# Side-chain changes in a minibinder against a GreA/GreB family elongation factor

The target was a GreA/GreB family elongation factor from a Myxococcales bacterium.

Target sequence: MDKRALYETLKGIVRRDLATAVAAAKATKEGATHEENKPENDKDTRAIEASYLAGAQGERVRELEQTLAVLEALPSRALPPDAPVGAGAVVRLSTGRDELVCLVALAGGGLKTTFEGAPIQVVSTKSPLGSALVGAHVDDEVEVELGKTTRTYTVLSIE

Starting binder sequence: MEEIYKYFSYYDKDYLDKMIEIAEEFFEETPEEEQTFENFLKFLSKKMDEDPNFDYGRFDLKSLMKFFEMYKEYYEEEKANQ

The predicted pose of the binder on its target:
């Protein structure tokens, strides 16, 4: 699969979400302090952005910025056929009934896209599934506890 | 430096030695105003592309951020003592 194009698709999604979060934070600040005239220049964008780094809106913006930085830092090289799962690996898993295609990354868990006709989701290395996958090889079984159930995944391919 | 090895003692020493070597290169090559975690991530990705035996993904994001913070503090202390 074209991993570079996949990365760009995912980054596009995060950039859009980030722009929305920044705009929402900016609108809230302006609404609270707006009395009359609007600024006519773009130089205030950096100052407004800096003032929004406090509070819950700032936390969302920082989270999205970290996710984008993580996606921008994903390795671009092709993995060897016998490589273990690591950052940037696209992993196909079997649950016995269904198949799941995941991109493993340090952040961005829950991101989803349809790419080359297949659904792909990002799995964070912090999540139960992601942490169990790191270091696994093709044909390995990984076990993940979800409440009282244990789910077993078989690694079908790594690329 | 000893504090970093103690804090991350559950990683292989060889792996941690490699991470420290890369961090040293990053801080030596990077202007102070660009010594950010975001730029460190990009530097790690470049090293991963160059070395097939290296994978920074053994850290989770929170641990990697902590590693960066601790090394930056160490680097700045060493710089201030010179």
């Amino acid at each position: 699969m074209d991993k570079r194009a996949l990365y760009e698709t995912l980054k596009g999604i995060v950039r859009r979400d980030l722009a929305t979060a920044v705009a929402a934070a900016k609108a809230t600040k302006e609404g609270a302090t707006h009395e009359e005239n609007k600024p006519e220049n773009d130089k205030d964008t950096r100052a407004i952005e800096a003032s929004y780094l406090a509070g819950a809106q700032g936390e969302r913006v920082r989270e999205l910025e970290q996710t984008l930085a993580v996606l921008e830092a994903l390795p671009s090289r092709a993995l060897p056929p016998d490589a273990p799962v690591g950052a940037g690996a696209v992993v196909r898993l079997s649950t016995g009934r269904d198949e799941l295609v995941c991109l493993v990354a340090l952040a961005g868990g829950g991101l989803k896209t349809t790419f080359e006709g297949a659904p792909i989701q990002v799995v964070s290395t912090k999540s139960p599934l992601g942490s169990a996958l790191v270091g696994a090889h093709v044909d390995d079984e990984v076990e993940v506890e979800l409440g009282k159930t244990t789910r077993t995944y078989t690694v079908l391919s790594i690329e | 430096m000893e504090e970093i090895y103690k804090y991350f003692s559950y990683y292989d020493k060889d792996y941690l030695d490699k991470m420290i070597e890369i961090a040293e290169e990053f801080f030596e090559e990077t202007p102070e105003e660009e010594q950010t975690f975001e730029n460190f991530l990009k530097f790690l990705s470049k090293k991963m592309d160059e070395d097939p035996n290296f994978d920074y993904g053994r850290f989770d994001l929170k641990s990697l951020m902590k590693f960066f913070e601790m090394y930056k503090e160490y680097y700045e202390e060493e710089k201030a003592n010179q």

All structures were modelled, and every binding effect is a prediction rather than a measurement.

## Step 1. Position 56

Judged against the starting design, the first reference, changing tyrosine 56 to phenylalanine diminished predicted binding. Binder Tyr56, in a loop, had rested against target Ala87 and Leu106, but the variant could not be placed reliably. Only the hydroxyl was removed, which suggests that it mattered, although no hydrogen bond to the target explained why.

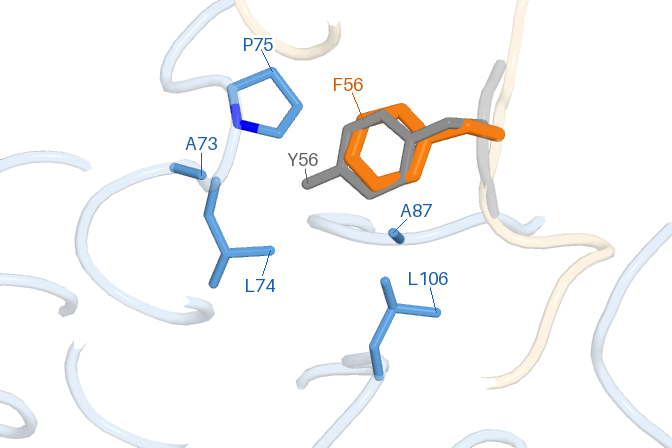
Tyrosine 56 (gray) to phenylalanine (orange), with target residues in blue, including Pro75, Ala87 and Leu106. In every panel, a dashed line is a polar contact in that particular model; a bond that most other predictions lack is treated as absent in the text.

## Step 2. Positions 41, 45 and 48

Changing leucine 41 to phenylalanine, serine 45 to aspartate and methionine 48 to glutamate was a predicted regression from the reference. Along binder helix 3, Leu41 had contacted target Ala69 and Val70, Ser45 had hydrogen-bonded to the backbone of Ala73 and Leu74, and Met48 had met Pro75 and Arg77. No dependable complex emerged, possibly because acidic groups are costly to bury against this largely nonpolar surface.

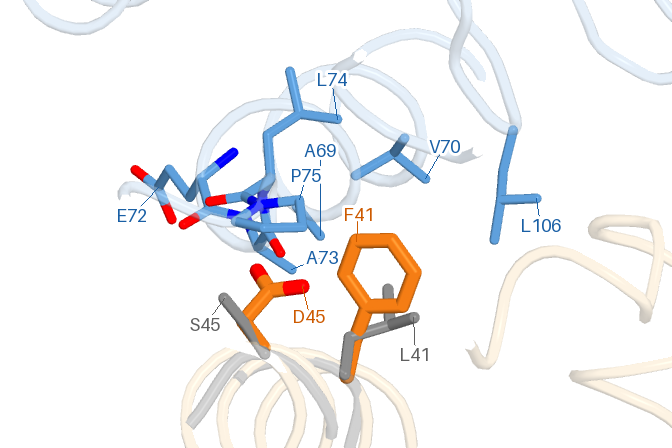
Leucine 41 to phenylalanine and serine 45 to aspartate, overlaid on the earlier pose near target Ala69, Val70 and Ala73.

## Step 3. Positions 59, 60 and 61

Against the reference, changing phenylalanine 59 to asparagine, aspartate 60 to glycine and leucine 61 to glutamine was predicted to make a poorer binder. The loop residues Phe59 and Asp60 had only grazed the target, whereas binder Leu61, in helix 4, had packed against target Val70 and Leu106. Losing that hydrophobic contact may explain the variant's uncertain placement, though the changes were not separated.

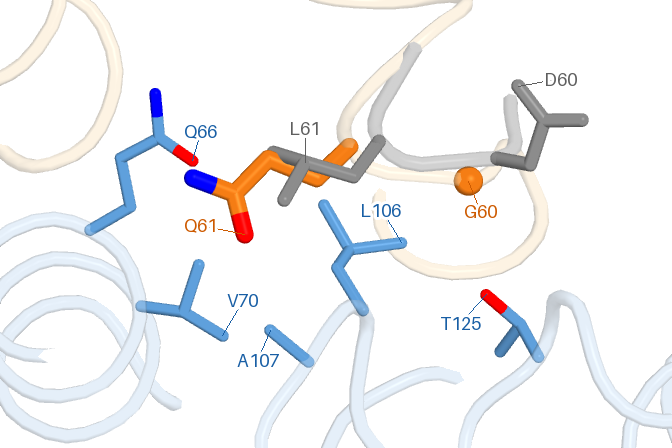
Leucine 61 to glutamine and aspartate 60 to glycine, overlaid on the earlier pose near target Val70, Leu106 and Thr125.

## Step 4. Position 55

Changing aspartate 55 to asparagine improved predicted binding, and the variant became the reference. This loop residue kept its contact with target Gly86 and added a hydrogen bond to the Ala87 backbone, while binder Pro52 gained packing against target Pro80. A neutral amide can donate as well as accept hydrogen bonds, so it plausibly suited this exposed backbone better than a carboxylate.

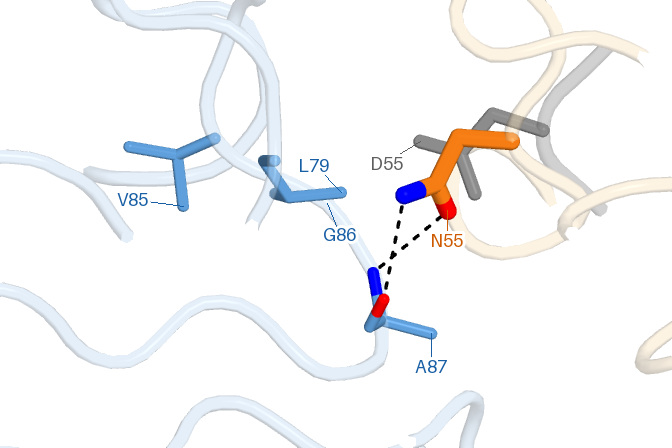
Aspartate 55 to asparagine, beside target Val85, Gly86 and Ala87.

## Step 5. Positions 53 and 57

Changing asparagine 53 to glutamine and glycine 57 to alanine was a large predicted improvement on the reference, and both loop changes were carried forward. Position 53, previously without a stable contact, now hydrogen-bonded to the backbone of target Asp82. Binder Ala57 settled against target Gly86, Ala87 and Val134, where glycine had made little contact. Glutamine's reach and alanine's methyl group may each have helped.

Binder Met48 also gained contact with target Gly86. Binder Asn55 lost its bond to Ala87 and, in the new reference, bonded to the target's Val85 backbone.

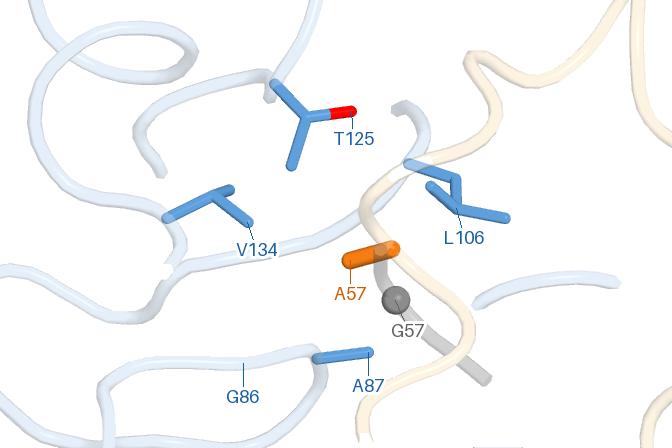
Glycine 57 to alanine, beside target Gly86, Ala87 and Val134.

## Step 6. Positions 42, 49 and 55

Changing lysine 42 to arginine, aspartate 49 to tryptophan and asparagine 55 to serine was predicted to make a far poorer binder than the reference. In helix 3, binder Lys42 had lain against target Ala73, and Asp49 against Pro75 and Arg77. The variant had no well-defined binding mode. Tryptophan may have been too bulky, or serine too short to reach the target's Val85 backbone.

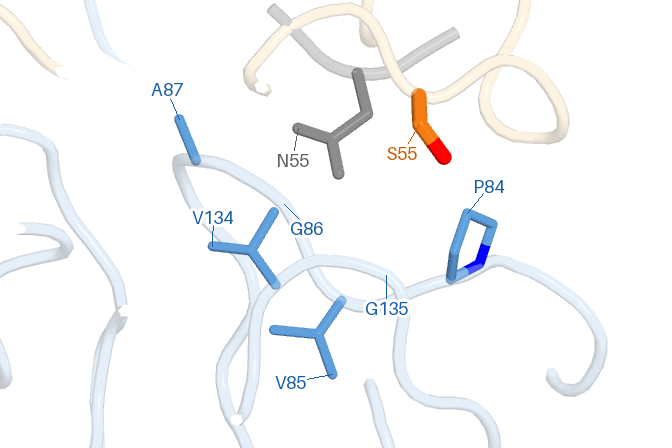
Asparagine 55 to serine, overlaid on the earlier pose near target Val85, Gly86 and Ala87.

## Step 7. Positions 42, 49 and 61

Judged against the reference, changing lysine 42 to arginine, aspartate 49 to histidine and leucine 61 to tyrosine greatly diminished predicted binding. Binder Lys42 and Asp49 had contacted target Ala73, Pro75 and Arg77, and Leu61 had fitted against Gln66, Val70 and Leu106. Each replacement was larger, so crowding was plausible, but the complex was too uncertain to show it.

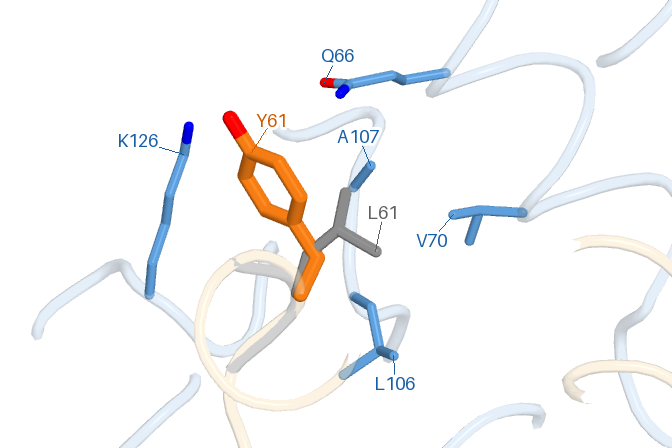
Leucine 61 to tyrosine, overlaid on the earlier pose near target Gln66, Val70 and Leu106.

## Step 8. Position 54

Changing phenylalanine 54 to tyrosine was a large predicted regression from the reference. Neither residue made lasting contact with the target, although binder Met48 lost its packing against target Gly86. The contacts did not explain so large an effect; the added hydroxyl may have disturbed the binder's own loop.

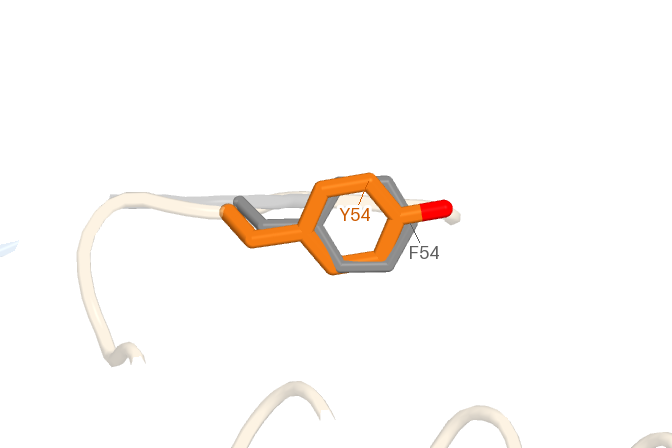
Phenylalanine 54 to tyrosine, with no target residue near enough to draw.

## Step 9. Positions 38 and 57

Against the reference, changing glutamate 38 to aspartate and alanine 57 to aspartate was predicted to make a much poorer binder. Position 38, in helix 3, only brushed target Ala69 in either form. Binder Asp57 exchanged alanine's packing for a hydrogen bond to the target's Ala87 backbone. Binder Asp60 gained contact with target Lys126, while Met48 lost Gly86. The new bond may not have repaid the cost of placing a charge beside target Val134.

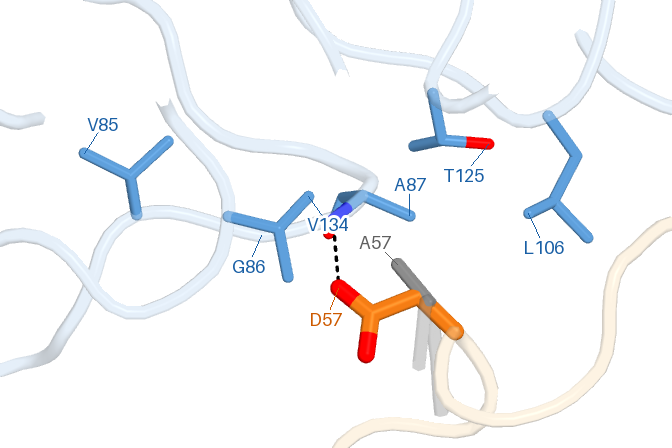
Alanine 57 to aspartate, beside target Gly86, Ala87 and Val134.

## Step 10. Positions 57, 59 and 65

Changing alanine 57 to arginine, phenylalanine 59 to aspartate and methionine 65 to phenylalanine sharply reduced predicted binding relative to the reference. Binder Phe59 and Met65, the latter in helix 4, had only skimmed target Leu106 and Gln66, respectively. The variant could not be positioned with confidence. Arginine may have overfilled alanine's site by target Val134, though the other changes could have affected the fold.

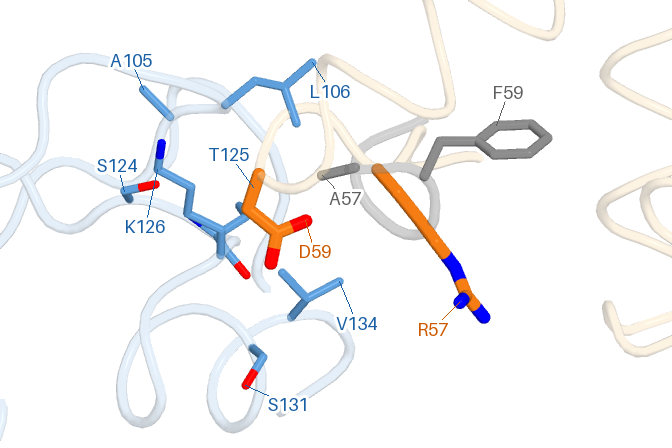
Alanine 57 to arginine and phenylalanine 59 to aspartate, overlaid on the earlier pose near target Leu106, Thr125 and Val134.

## Step 11. Positions 56 and 64

Changing tyrosine 56 to histidine and leucine 64 to tyrosine was a major predicted regression from the reference. Binder Leu64, in helix 4, had been peripheral to target Leu106, whereas Tyr56 had packed against both Ala87 and Leu106. No reliable arrangement was found. Histidine's smaller, more polar ring may have covered this hydrophobic patch poorly.

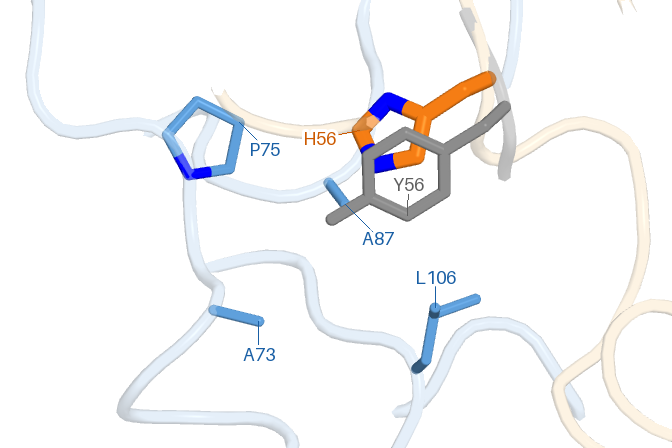
Tyrosine 56 to histidine, beside target Pro75, Ala87 and Leu106.

## Step 12. Positions 49, 53 and 64

Changing aspartate 49 to glutamate, glutamine 53 to methionine and leucine 64 to glutamine was predicted to make a far weaker binder than the reference. With the complex unresolved, several causes remained possible. Glutamate lengthened the side chain facing target Pro75 and Arg77, methionine lacked an amide to bond with the Asp82 backbone, and glutamine put a polar group near Leu106.

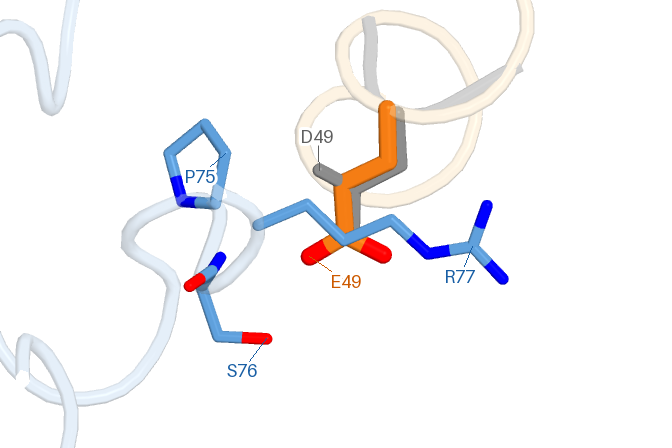
Aspartate 49 to glutamate, overlaid on the earlier pose near target Pro75, Ser76 and Arg77.

## Step 13. Positions 52 and 57

Judged against the reference, changing proline 52 to isoleucine and alanine 57 to tryptophan greatly diminished predicted binding. Binder Ile52 still met target Pro80, and Trp57 still met Gly86, Ala87 and Val134, while Met48 lost Gly86. These similar contacts explained little. The indole's bulk or the loss of proline's rigidity may have strained the loop.

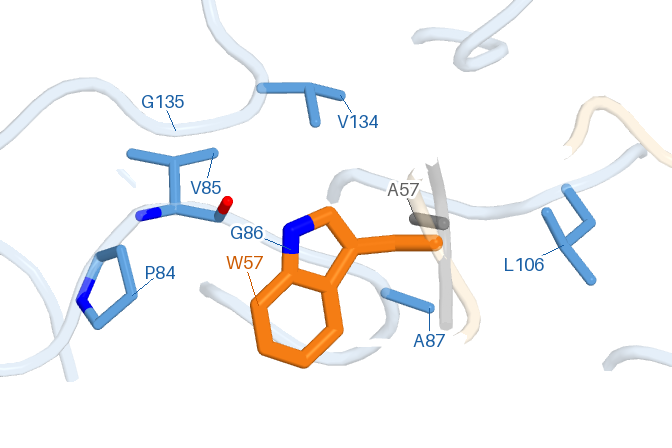
Alanine 57 to tryptophan, beside target Gly86, Ala87 and Val134.

## Step 14. Positions 49, 55 and 56

Changing aspartate 49 to serine, asparagine 55 to glutamate and tyrosine 56 to phenylalanine was a large predicted regression from the reference. The original residues had engaged target Pro75, Arg77, Val85, Ala87 and Leu106, and the variant's placement was unclear. It repeated the unfavorable change of step 1 and returned an acid to position 55, either of which could have contributed.

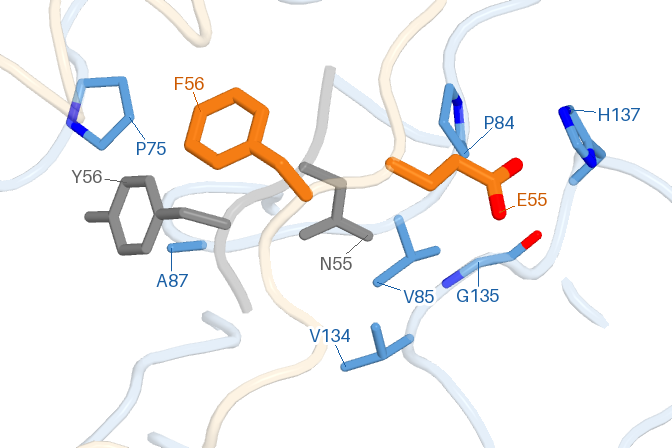
Asparagine 55 to glutamate and tyrosine 56 to phenylalanine, overlaid on the earlier pose near target Pro75, Val85 and Ala87.

## Step 15. Positions 45, 48 and 58

Changing serine 45 to glycine, methionine 48 to alanine and arginine 58 to glutamine was predicted to make a far better binder, which became the reference. Binder Gly45 gave up serine's hydrogen bond to the target's Ala73 backbone and only grazed Ala73 and Pro75. Binder Ala48 kept target Pro75 but not Gly86, so losing that contact probably did not by itself explain earlier regressions. Loop position 58 remained marginal to target Val134.

Binder Asp49 gained a hydrogen bond to the target's Ser76 backbone, although Leu41 lost target Ala73 and Ala57 lost Ala87. Smaller side chains may have let helix 3 seat more favorably, but no single change could be credited.

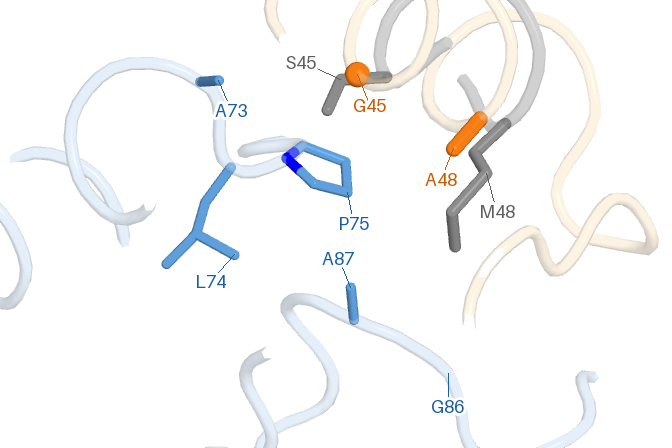
Methionine 48 to alanine and serine 45 to glycine, beside target Ala73, Pro75 and Gly86.

## Step 16. Positions 42 and 49

Judged against the reference, changing lysine 42 to phenylalanine and aspartate 49 to serine sharply diminished predicted binding. Binder Lys42 had leaned on target Ala73, while Asp49 had packed against Pro75 and Arg77 and bonded to the backbone of Ser76 and Arg77. No trustworthy complex resulted. Serine may have lacked the reach or charge for that site, though phenylalanine could also have interfered.

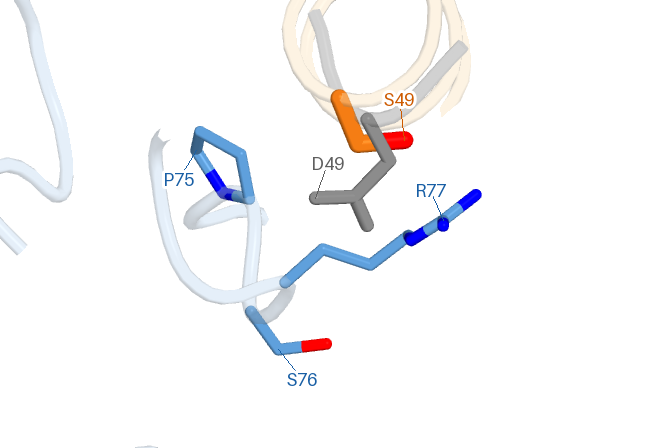
Aspartate 49 to serine, overlaid on the earlier pose near target Pro75, Ser76 and Arg77.

## Step 17. Positions 41, 53 and 58

Changing leucine 41 to valine, glutamine 53 to alanine and glutamine 58 to tyrosine was a predicted regression from the reference. Binder position 41 shifted its contact from target Val70 to Ala73, and position 53 lost its light touch on Asp82, Ala83 and Pro84. Binder Tyr58 gained packing against target Val134 and Gly135, which apparently did not compensate.

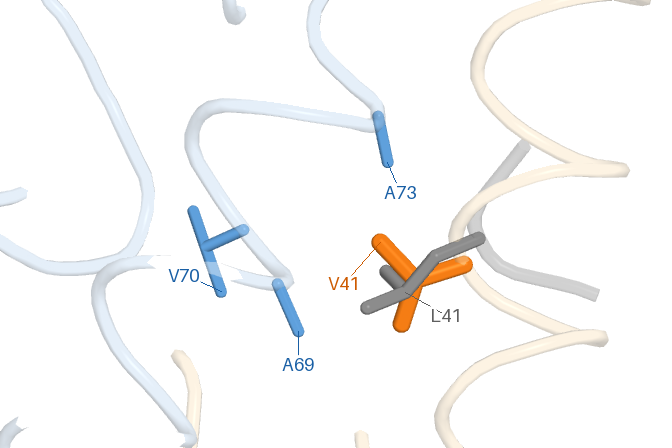
Leucine 41 to valine, beside target Ala69, Val70 and Ala73.

## The best design and what the predictions favored

The best design came from step 15 and retained the changes of steps 4 and 5. It was predicted to bind far better than the starting design, with a confidently modelled interface.

Final binder sequence: MEEIYKYFSYYDKDYLDKMIEIAEEFFEETPEEEQTFENFLKFLGKKADEDPQFNYAQFDLKSLMKFFEMYKEYYEEEKANQ

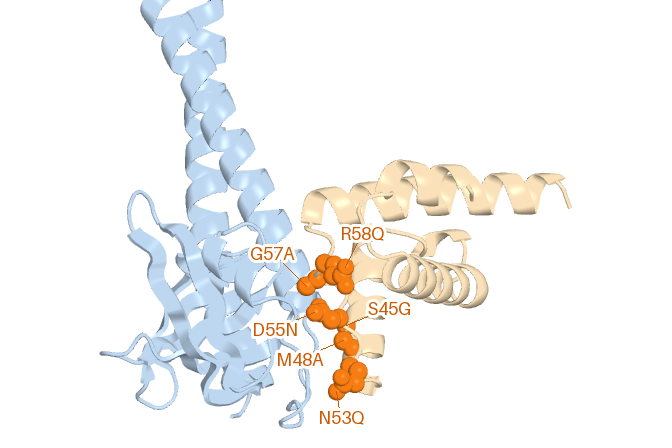
The final complex, with the target pale blue, the binder pale orange and side chains that differ from the start as orange spheres.

The predictions favored nonpolar packing by binder Leu41 and Leu61 on target Val70, by Tyr56 and Leu61 on Leu106, and by Pro52 on Pro80. Binder Glu38 and Lys42 added contacts with target Ala69 and Ala73. Hydrogen bonds went to the target's backbone, from aspartate at binder position 49 to Ser76 and Arg77, and from neutral asparagine at 55 to Val85. Small residues were favored elsewhere, although only in combined changes: glycine at 45 and alanine at 48 near target Pro75, and alanine at 57 against Val134.

The clearest things to avoid were aspartate at binder position 55, phenylalanine at 56 and tyrosine at 54. On the weaker evidence of combined changes, the predictions also disfavored charged or bulky residues at 57, acids at 45 and 48, and replacement of Asp49 or Leu61.